Biochemist: What surface does this minibinder cover on the McjB C-terminal domain-containing protein from Paenibacillus?

The target is: MSSKTLLFRSFTKQKPAMRKLIIEAFFYLAYARLMNLRPFAKVAEMLNCVKDESAYDRSPVLDPIRLSVAKAIHMTAKHTPWKSECLVTSIAGMIMLERRKIDSTLYLGVARSNSGEMVAHAWLRSGQLYVAGADGIEKYTVVGVFSKRTSEP

The starting binder is: GHLLRADRGNLTPEQRRRRAFQERYPNRRPYTAAEARELIKQLTPEERELLEETHRALNRDFGTGLTLEQVYDSAVDQGQIERRQ

Backbone model:
């Protein structure tokens, strides 16, 4: 059973609003993959990110949207054949939230692997929720912070 | 999967101290490249090794295109390296 067949079955079981988000996530994961052919410093410039953190708000209006975006990305990304998922999923999530006027923050972090090598990771936060890349982030030291602010002056 | 909350209450004591430092200096402007280069010369061997490893890992794993000076500025912002002015 191929990954595409499993994604189709999961897709058809979703409510119409979630199905639309899954289609959107597929598009923005592909778009983020193409953006990631460029150096990330250039990608951050293209996204108009700033070097600070978005708010750590809790919102009964925004949190369901944040969770729905995170779910759509998670469902879609696990069925793609692509590597470097943490940065691509974080970029896609940031764009999807920005389209909904929701601020988010992309983090770059480093940690040592079992071999002692420094390895990098990326993840996305919006409000008090991790939207992408959150597995095992407690091991990483943050070394880059890039936020997307949708209601900027 | 259930999403994890990014609650500030989940931070270790050391992470809380770094956040408090960052909150105390919220208006710090980024170093220029020239300023960062001069400050990088003052690093201990241990700090310089950490900075260089971080820089290589970011560029290797993500192709970030970040300069050593940009990584230094971020490392100070995040409390990874002690602020020197």
């Amino acid at each position: 059973m191929s990954s595409k067949t499993l994604l189709f079955r999961s897709f058809t079981k979703q409510k119409p609003a979630m199905r639309k988000l899954i289609i959107e996530a597929f598009f923005y994961l592909a778009y983020a993959r193409l953006m990631n052919l460029r150096p990330f410093a250039k990608v951050a410039e293209m996204l108009n990110c700033v070097k600070d953190e978005s708010a750590y708000d809790r919102s009964p209006v925004l949190d369901p949207i944040r969770l729905s975006v995170a779910k759509a990305i998670h469902m879609t990304a696990k069925h793609t054949p692509w590597k470097s998922e943490c940065l691509v999923t974080s970029i896609a999530g940031m764009i999807m939230l920005e389209r909904r006027k929701i601020d988010s923050t992309l983090y770059l972090g480093v940690a040592r692997s079992n071999s002692g090598e420094m390895v990098a990771h990326a993840w996305l936060r919006s409000g008090q929720l991790y939207v992408a890349g959150a597995d095992g982030i407690e091991k990483y030291t943050v070394v880059g912070v890039f936020s997307k602010r949708t209601s900027e002056p | 999967g259930h999403l994890l909350r990014a609650d500030r209450g989940n931070l270790t004591p050391e992470q809380r101290r770094r956040r408090a430092f960052q909150e105390r200096y919220p208006n710090r402007r980024p170093y220029t490249a020239a300023e960062a280069r001069e400050l990088i010369k003052q690093l201990t061997p241990e700090e310089r090794e950490l900075l260089e490893e971080t820089h290589r890992a970011l560029n290797r794993d993500f192709g970030t295109g970040l300069t050593l000076e940009q990584v230094y500025d971020s490392a100070v912002d995040q409390g990874q390296i002690e602020r020197r002015q």

Structural biologist: It covers largely hydrophobic strands and the loops and helices around them. All the structures and binding changes here come from computation, not measurement.

Biochemist: The first trial mutates binder Leu58, which rests against target Leu108, Val110 and Val143, to Val. Is binding better or worse than in the template, our best design so far?

Structural biologist: Worse, by prediction, so Leu58 stays. No reliable pose emerges, but valine may be too short for that patch, and it suits a helix less well.

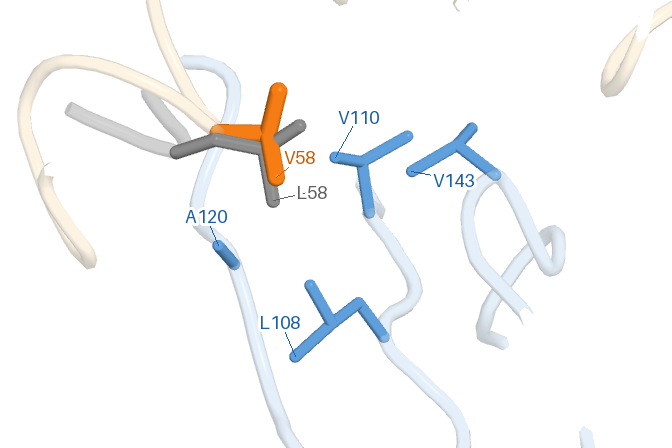
Leu58 to Val, with the old side chain gray, the new one orange, and target Leu108, Val110, Ala120 and Val143 blue. Here and below, any dashes link polar atoms that lie close in one sampled model; a bond that most other predictions lack is treated as absent in the text.

Biochemist: Binder Phe62 contacts target Cys86, Leu87, Leu108 and Ala120 through Ala122, Ser74 hydrogen-bonds to target Val143's backbone, and Asp77 has no steady partner. Would Phe62 to Arg, Ser74 to Arg and Asp77 to Ala loosen the hold?

Structural biologist: Yes, the predicted hold loosens, and none is kept. The pose is uncertain. Burying charge at position 62 could be costly, but no mutation is isolated.

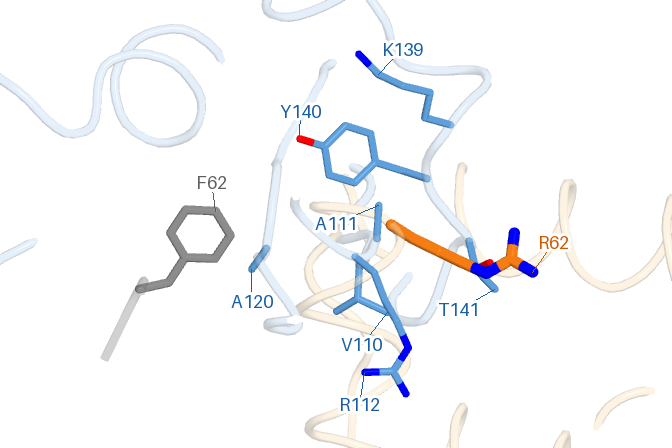
Phe62 to Arg, overlaid on the earlier pose, with target Val110, Arg112 and Ala120.

Biochemist: Binder Arg8 has no lasting target contact. Tighter or looser after Arg8 to Pro?

Structural biologist: Tighter in the model, making this the template. Pro8 meets target Gln128, and binder Leu4 gains target Ala134. Proline may steady the binder's N-terminal loop.

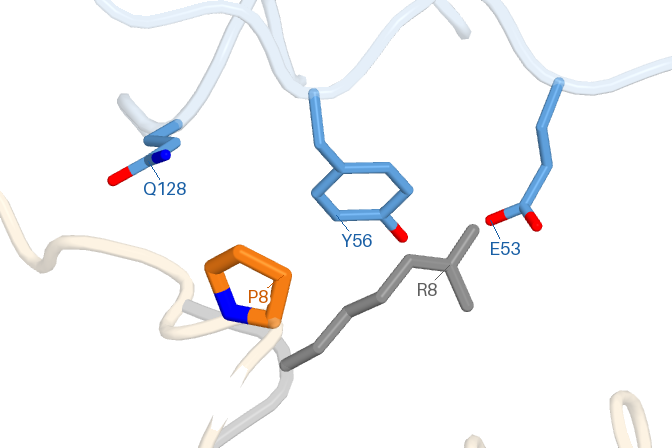
Arg8 to Pro, with target Glu53, Tyr56 and Gln128.

Biochemist: Does Phe62 to Leu, in the pocket around target Leu87 and Ala120, compromise binding?

Structural biologist: No, it's a large predicted improvement, and it carries forward. Leu62 keeps target Leu87 and Ala120 through Ala122, giving up Cys86 and Leu108. Binder Gln15 gains a hydrogen bond to target Tyr130, while binder Leu66 and Gln78 reach target Ala41 and Val145, respectively. A smaller hydrophobic group probably lets the whole binder settle better.

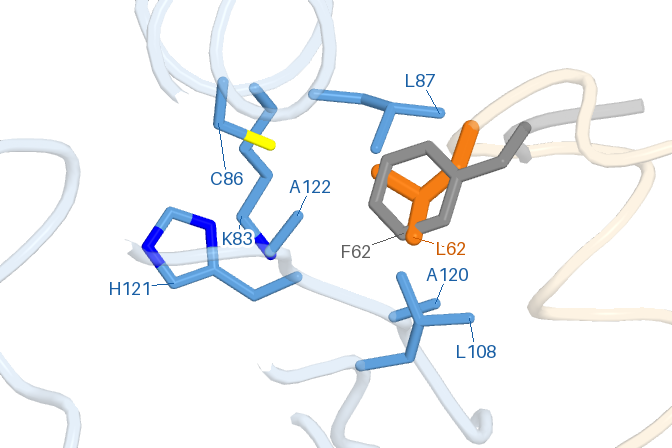
Phe62 to Leu, with target Cys86, Leu87, Leu108 and Ala120 through Ala122.

Biochemist: Binder Gln78 lies against target Val142, Val143 and Val145. Does Gln78 to Asn bind better or worse?

Structural biologist: Neither, the prediction is about the same, so the template stands. The shorter amide keeps target Val142 and Val143, which may suffice, though the Val145 contact and binder Gln15's hydrogen bond go.

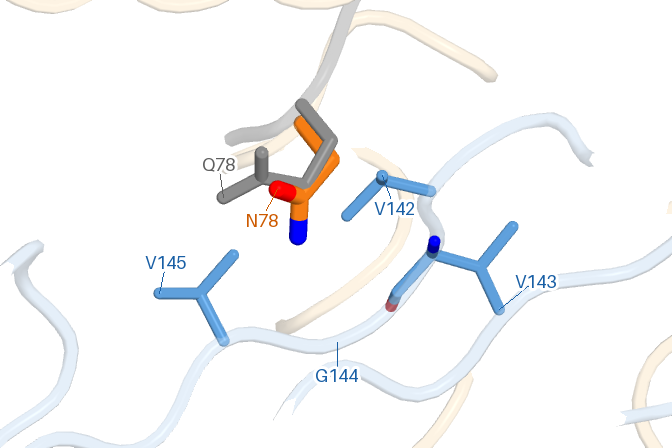
Gln78 to Asn, with target Val142 through Val145.

Biochemist: Binder Arg19 only grazes target Tyr56. Would you expect Arg19 to Asn to loosen the hold?

Structural biologist: No, the computed hold is essentially unchanged, and Arg19 stays. Asn19 brushes target Glu53, so the position seems peripheral, although binder Glu14, Gln15 and Thr54 lose contacts.

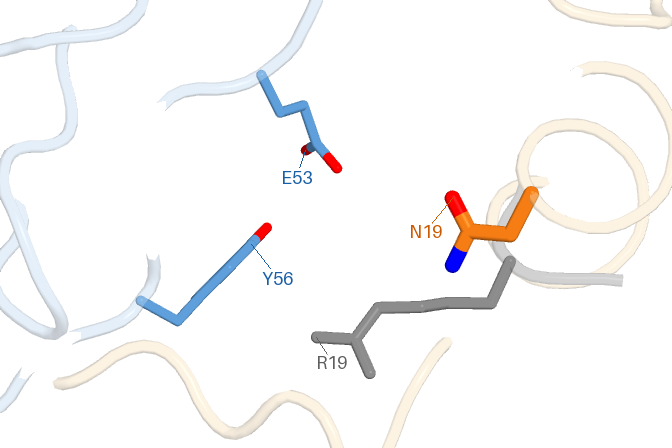
Arg19 to Asn, with target Glu53 and Tyr56.

Biochemist: Binder Leu3 touches target Leu67 and Ala70, Arg18 pairs with target Glu53 and touches Val142, and Asp61 hydrogen-bonds to target Ala120's backbone. Tighter or looser after Leu3 to Val, Arg18 to Pro and Asp61 to Tyr?

Structural biologist: Neither, really, as modelled, so none is kept. The pose shifts. Val3 makes little contact, Pro18 meets target Glu53, Tyr107 and Val142, and Tyr61 hydrogen-bonds to target Glu117. Binder Leu4 loses its backbone bond to target Tyr130, so gains and losses may cancel.

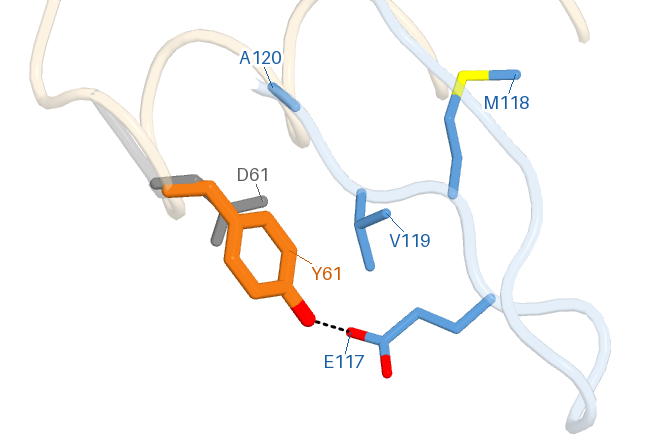
Asp61 to Tyr, with target Glu117 through Ala120.

Biochemist: In the template, Leu4 makes that backbone bond and touches target Ala134. Does Leu4 to Trp compromise binding?

Structural biologist: No, it's predicted to match the template, which stays. Trp4 keeps both interactions and leans on target Tyr130, while binder Gln15 loses its bond there. The backbone pairing may matter more than side-chain size.

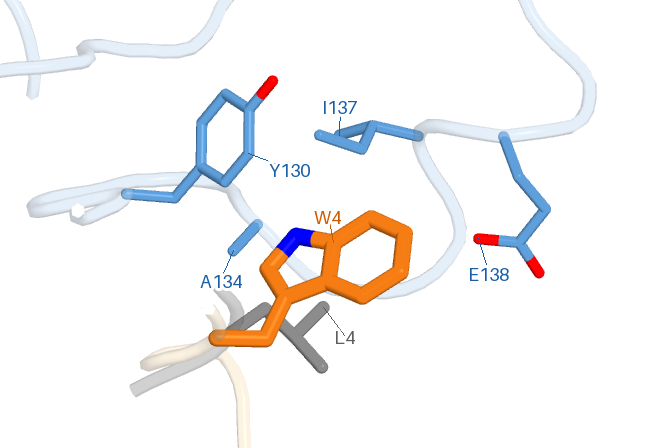
Leu4 to Trp, with target Tyr130 and Ala134.

Biochemist: Suppose I order Asp61 to Trp, replacing the residue bonded to target Ala120. Better or worse?

Structural biologist: About the same, by prediction, so Asp61 remains. Trp61 lies on target Val119 and Ala120 and bonds to Met118's backbone, while binder Arg60 loses its own bond there. It looks like an even trade.

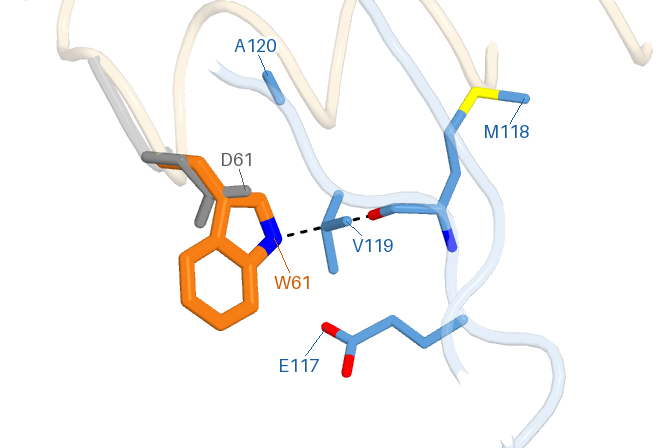
Asp61 to Trp, with target Glu117 through Ala120.

Biochemist: Binder Arg5 touches target Leu129 near the like-charged Arg58, Ala57 touches target Met118 and Val119, and Leu58 covers its hydrophobic patch. Would Arg5 to Lys, Ala57 to Gly and Leu58 to Ala loosen the hold?

Structural biologist: Yes, the predicted hold is far looser, so the template stands. There is no dependable pose. Lost packing and a less stable helix are plausible, echoing valine at 58, but the blame can't be divided.

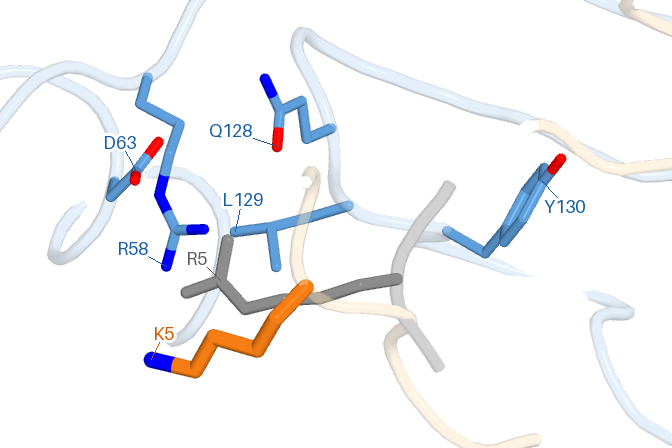
Arg5 to Lys, overlaid on the earlier pose, with target Arg58, Asp63 and Leu129.

Biochemist: Binder Glu14 contacts target Thr141 and Val142, Leu50 skims target Arg112 and Met118, and Gln78 lies on the target's valines. Tighter or looser after Glu14 to Ser, Leu50 to Phe and Gln78 to Asn?

Structural biologist: Tighter, as computed, and all three enter the template. Ser14 retains a hydrogen bond to target Val142's backbone, Phe50 rests on target Met118, and Asn78 bonds to target Val143's backbone. Binder Arg18 trades target Val142 for Lys51's backbone and a salt bridge with Asp52. Asn78 alone is neutral, suggesting that the other mutations or the combination are responsible.

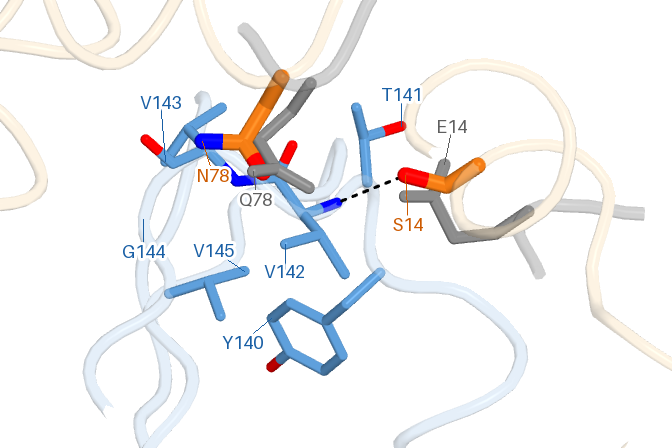
Gln78 to Asn and Glu14 to Ser, with target Tyr140 through Val145.

Biochemist: Binder Leu66 sits against target Ala41. Does Leu66 to Met compromise binding?

Structural biologist: No, modelled binding matches, and Leu66 stays. Met66 leaves Ala41 and just reaches target Leu108, so the original contact probably contributes little.

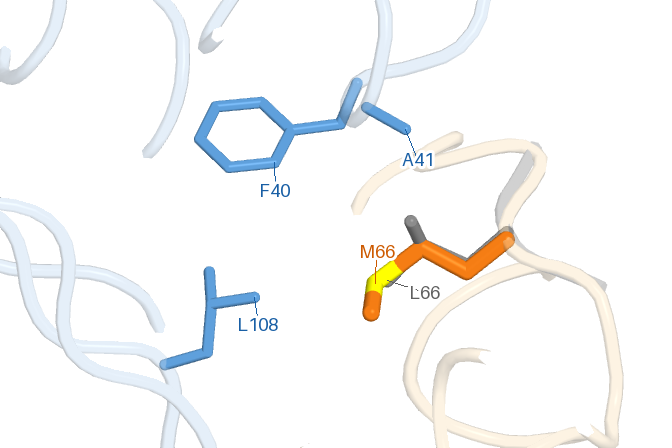
Leu66 to Met, with target Phe40, Ala41 and Leu108.

Biochemist: Binder Asp73 forms a salt bridge with target Lys51. Is Asp73 to Ala better or worse?

Structural biologist: Neither, by prediction, so Asp73 remains. The bridge disappears, while binder Gln80 gains a bond to target Val142's backbone. That may compensate, or competing water may make the bridge worth little.

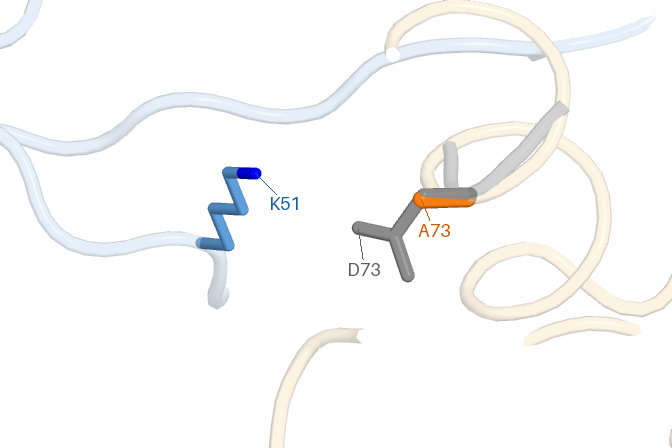
Asp73 to Ala, with target Lys51.

Biochemist: Binder Ala6 nestles among target Tyr56, Arg125, Gln128 and Tyr130, pairing backbones with Gln128. Binder Asp61 bonds to target Ala120, and Gln70 grazes target Ala41. Would Ala6 to Asn, Asp61 to Trp and Gln70 to Ile loosen the hold?

Structural biologist: Yes, it's expected to loosen, and none is kept. Asn6 only brushes target Leu129, Trp61 repeats its earlier contacts, and Ile70 remains marginal. With Trp61 neutral on an earlier template, losing alanine's snug fit is the likeliest cause, though it isn't isolated.

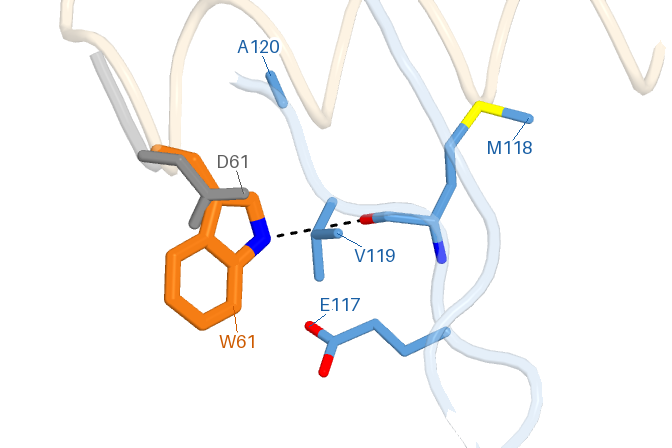
Asp61 to Trp, with target Glu117, Met118, Val119 and Ala120.

Biochemist: Binder Pro8 now touches target Tyr56 and Gln128. Tighter or looser after Pro8 to Phe?

Structural biologist: Looser in the model, so Pro8 stays. Phe8 meets target Arg58, Gln128 and Leu129, but binder Ala6 loses target Tyr56 and Arg125. Bulk apparently can't replace proline's shaping of the loop.

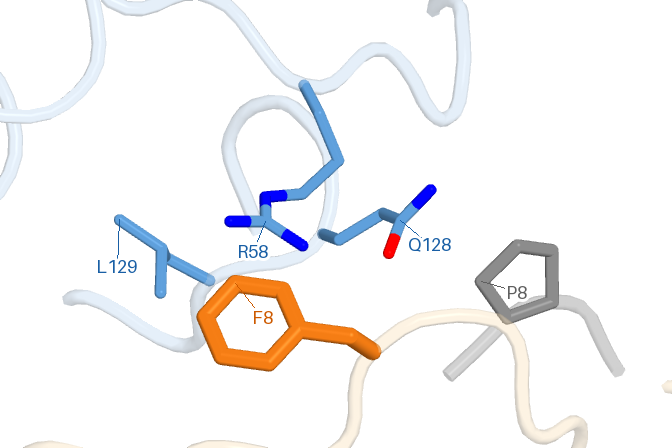
Pro8 to Phe, with the old binder overlaid on the new pose beside target Arg58, Gln128 and Leu129.

Biochemist: Binder Gln22 has no consistent target partner. Does Gln22 to Lys compromise binding?

Structural biologist: No, it's a predicted improvement and becomes the template. Lys22 makes only glancing contact with target Lys51, a like charge, so the contacts don't explain the gain.

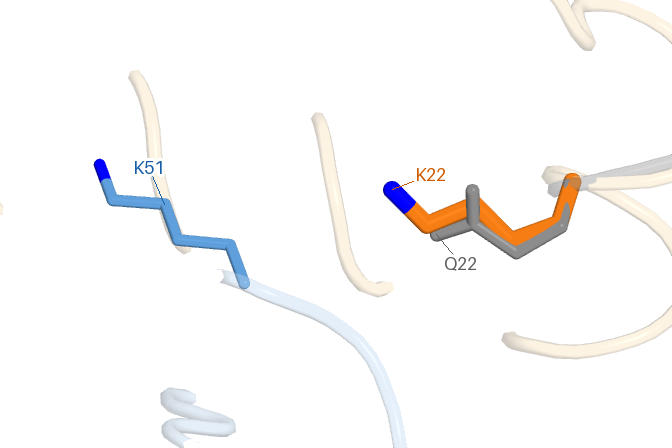
Gln22 to Lys, with target Lys51.

Biochemist: Which design ranks best overall?

Structural biologist: The one combining Arg8 to Pro, Glu14 to Ser, Gln22 to Lys, Leu50 to Phe, Phe62 to Leu and Gln78 to Asn. It is predicted to bind far better than the start, with a confidently modelled interface.

Its sequence is: GHLLRADPGNLTPSQRRRRAFKERYPNRRPYTAAEARELIKQLTPEEREFLEETHRALNRDLGTGLTLEQVYDSAVDNGQIERRQ

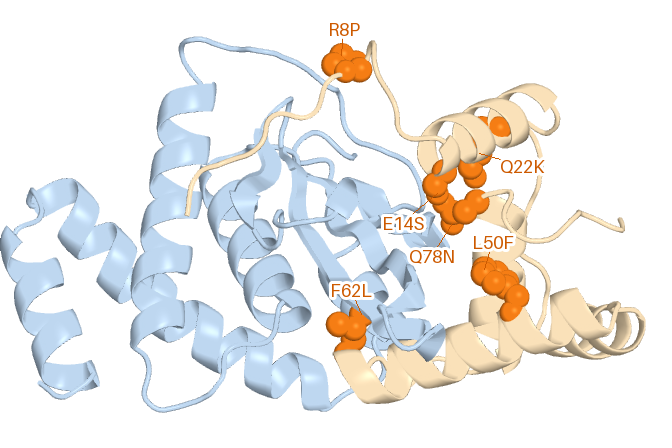
The final complex, with the target pale blue, the binder pale orange, and side chains that differ from the start as orange spheres.

Biochemist: What does this target want from a binder?

Structural biologist: The predictions favor well-fitted hydrophobic side chains against its strands. That means leucine at binder position 58, against target Leu108 and Val143, and leucine over phenylalanine at 62, beside target Leu87 and Ala120. They also favor a close-fitting loop, with binder Leu4 and a small Ala6 pairing backbones with target Tyr130 and Gln128, followed by proline at 8.

Binder Phe50 on target Met118 and the short polar Ser14 and Asn78 along the target's backbone are favored as a group, and Lys22 for unclear reasons. Binder positions 4, 19, 61, 66 and 73 tolerate the single mutations tried. The predictions argue against shortening Leu58 or putting an aromatic ring at 8 and, less certainly, against enlarging Ala6 or placing a charge at 62.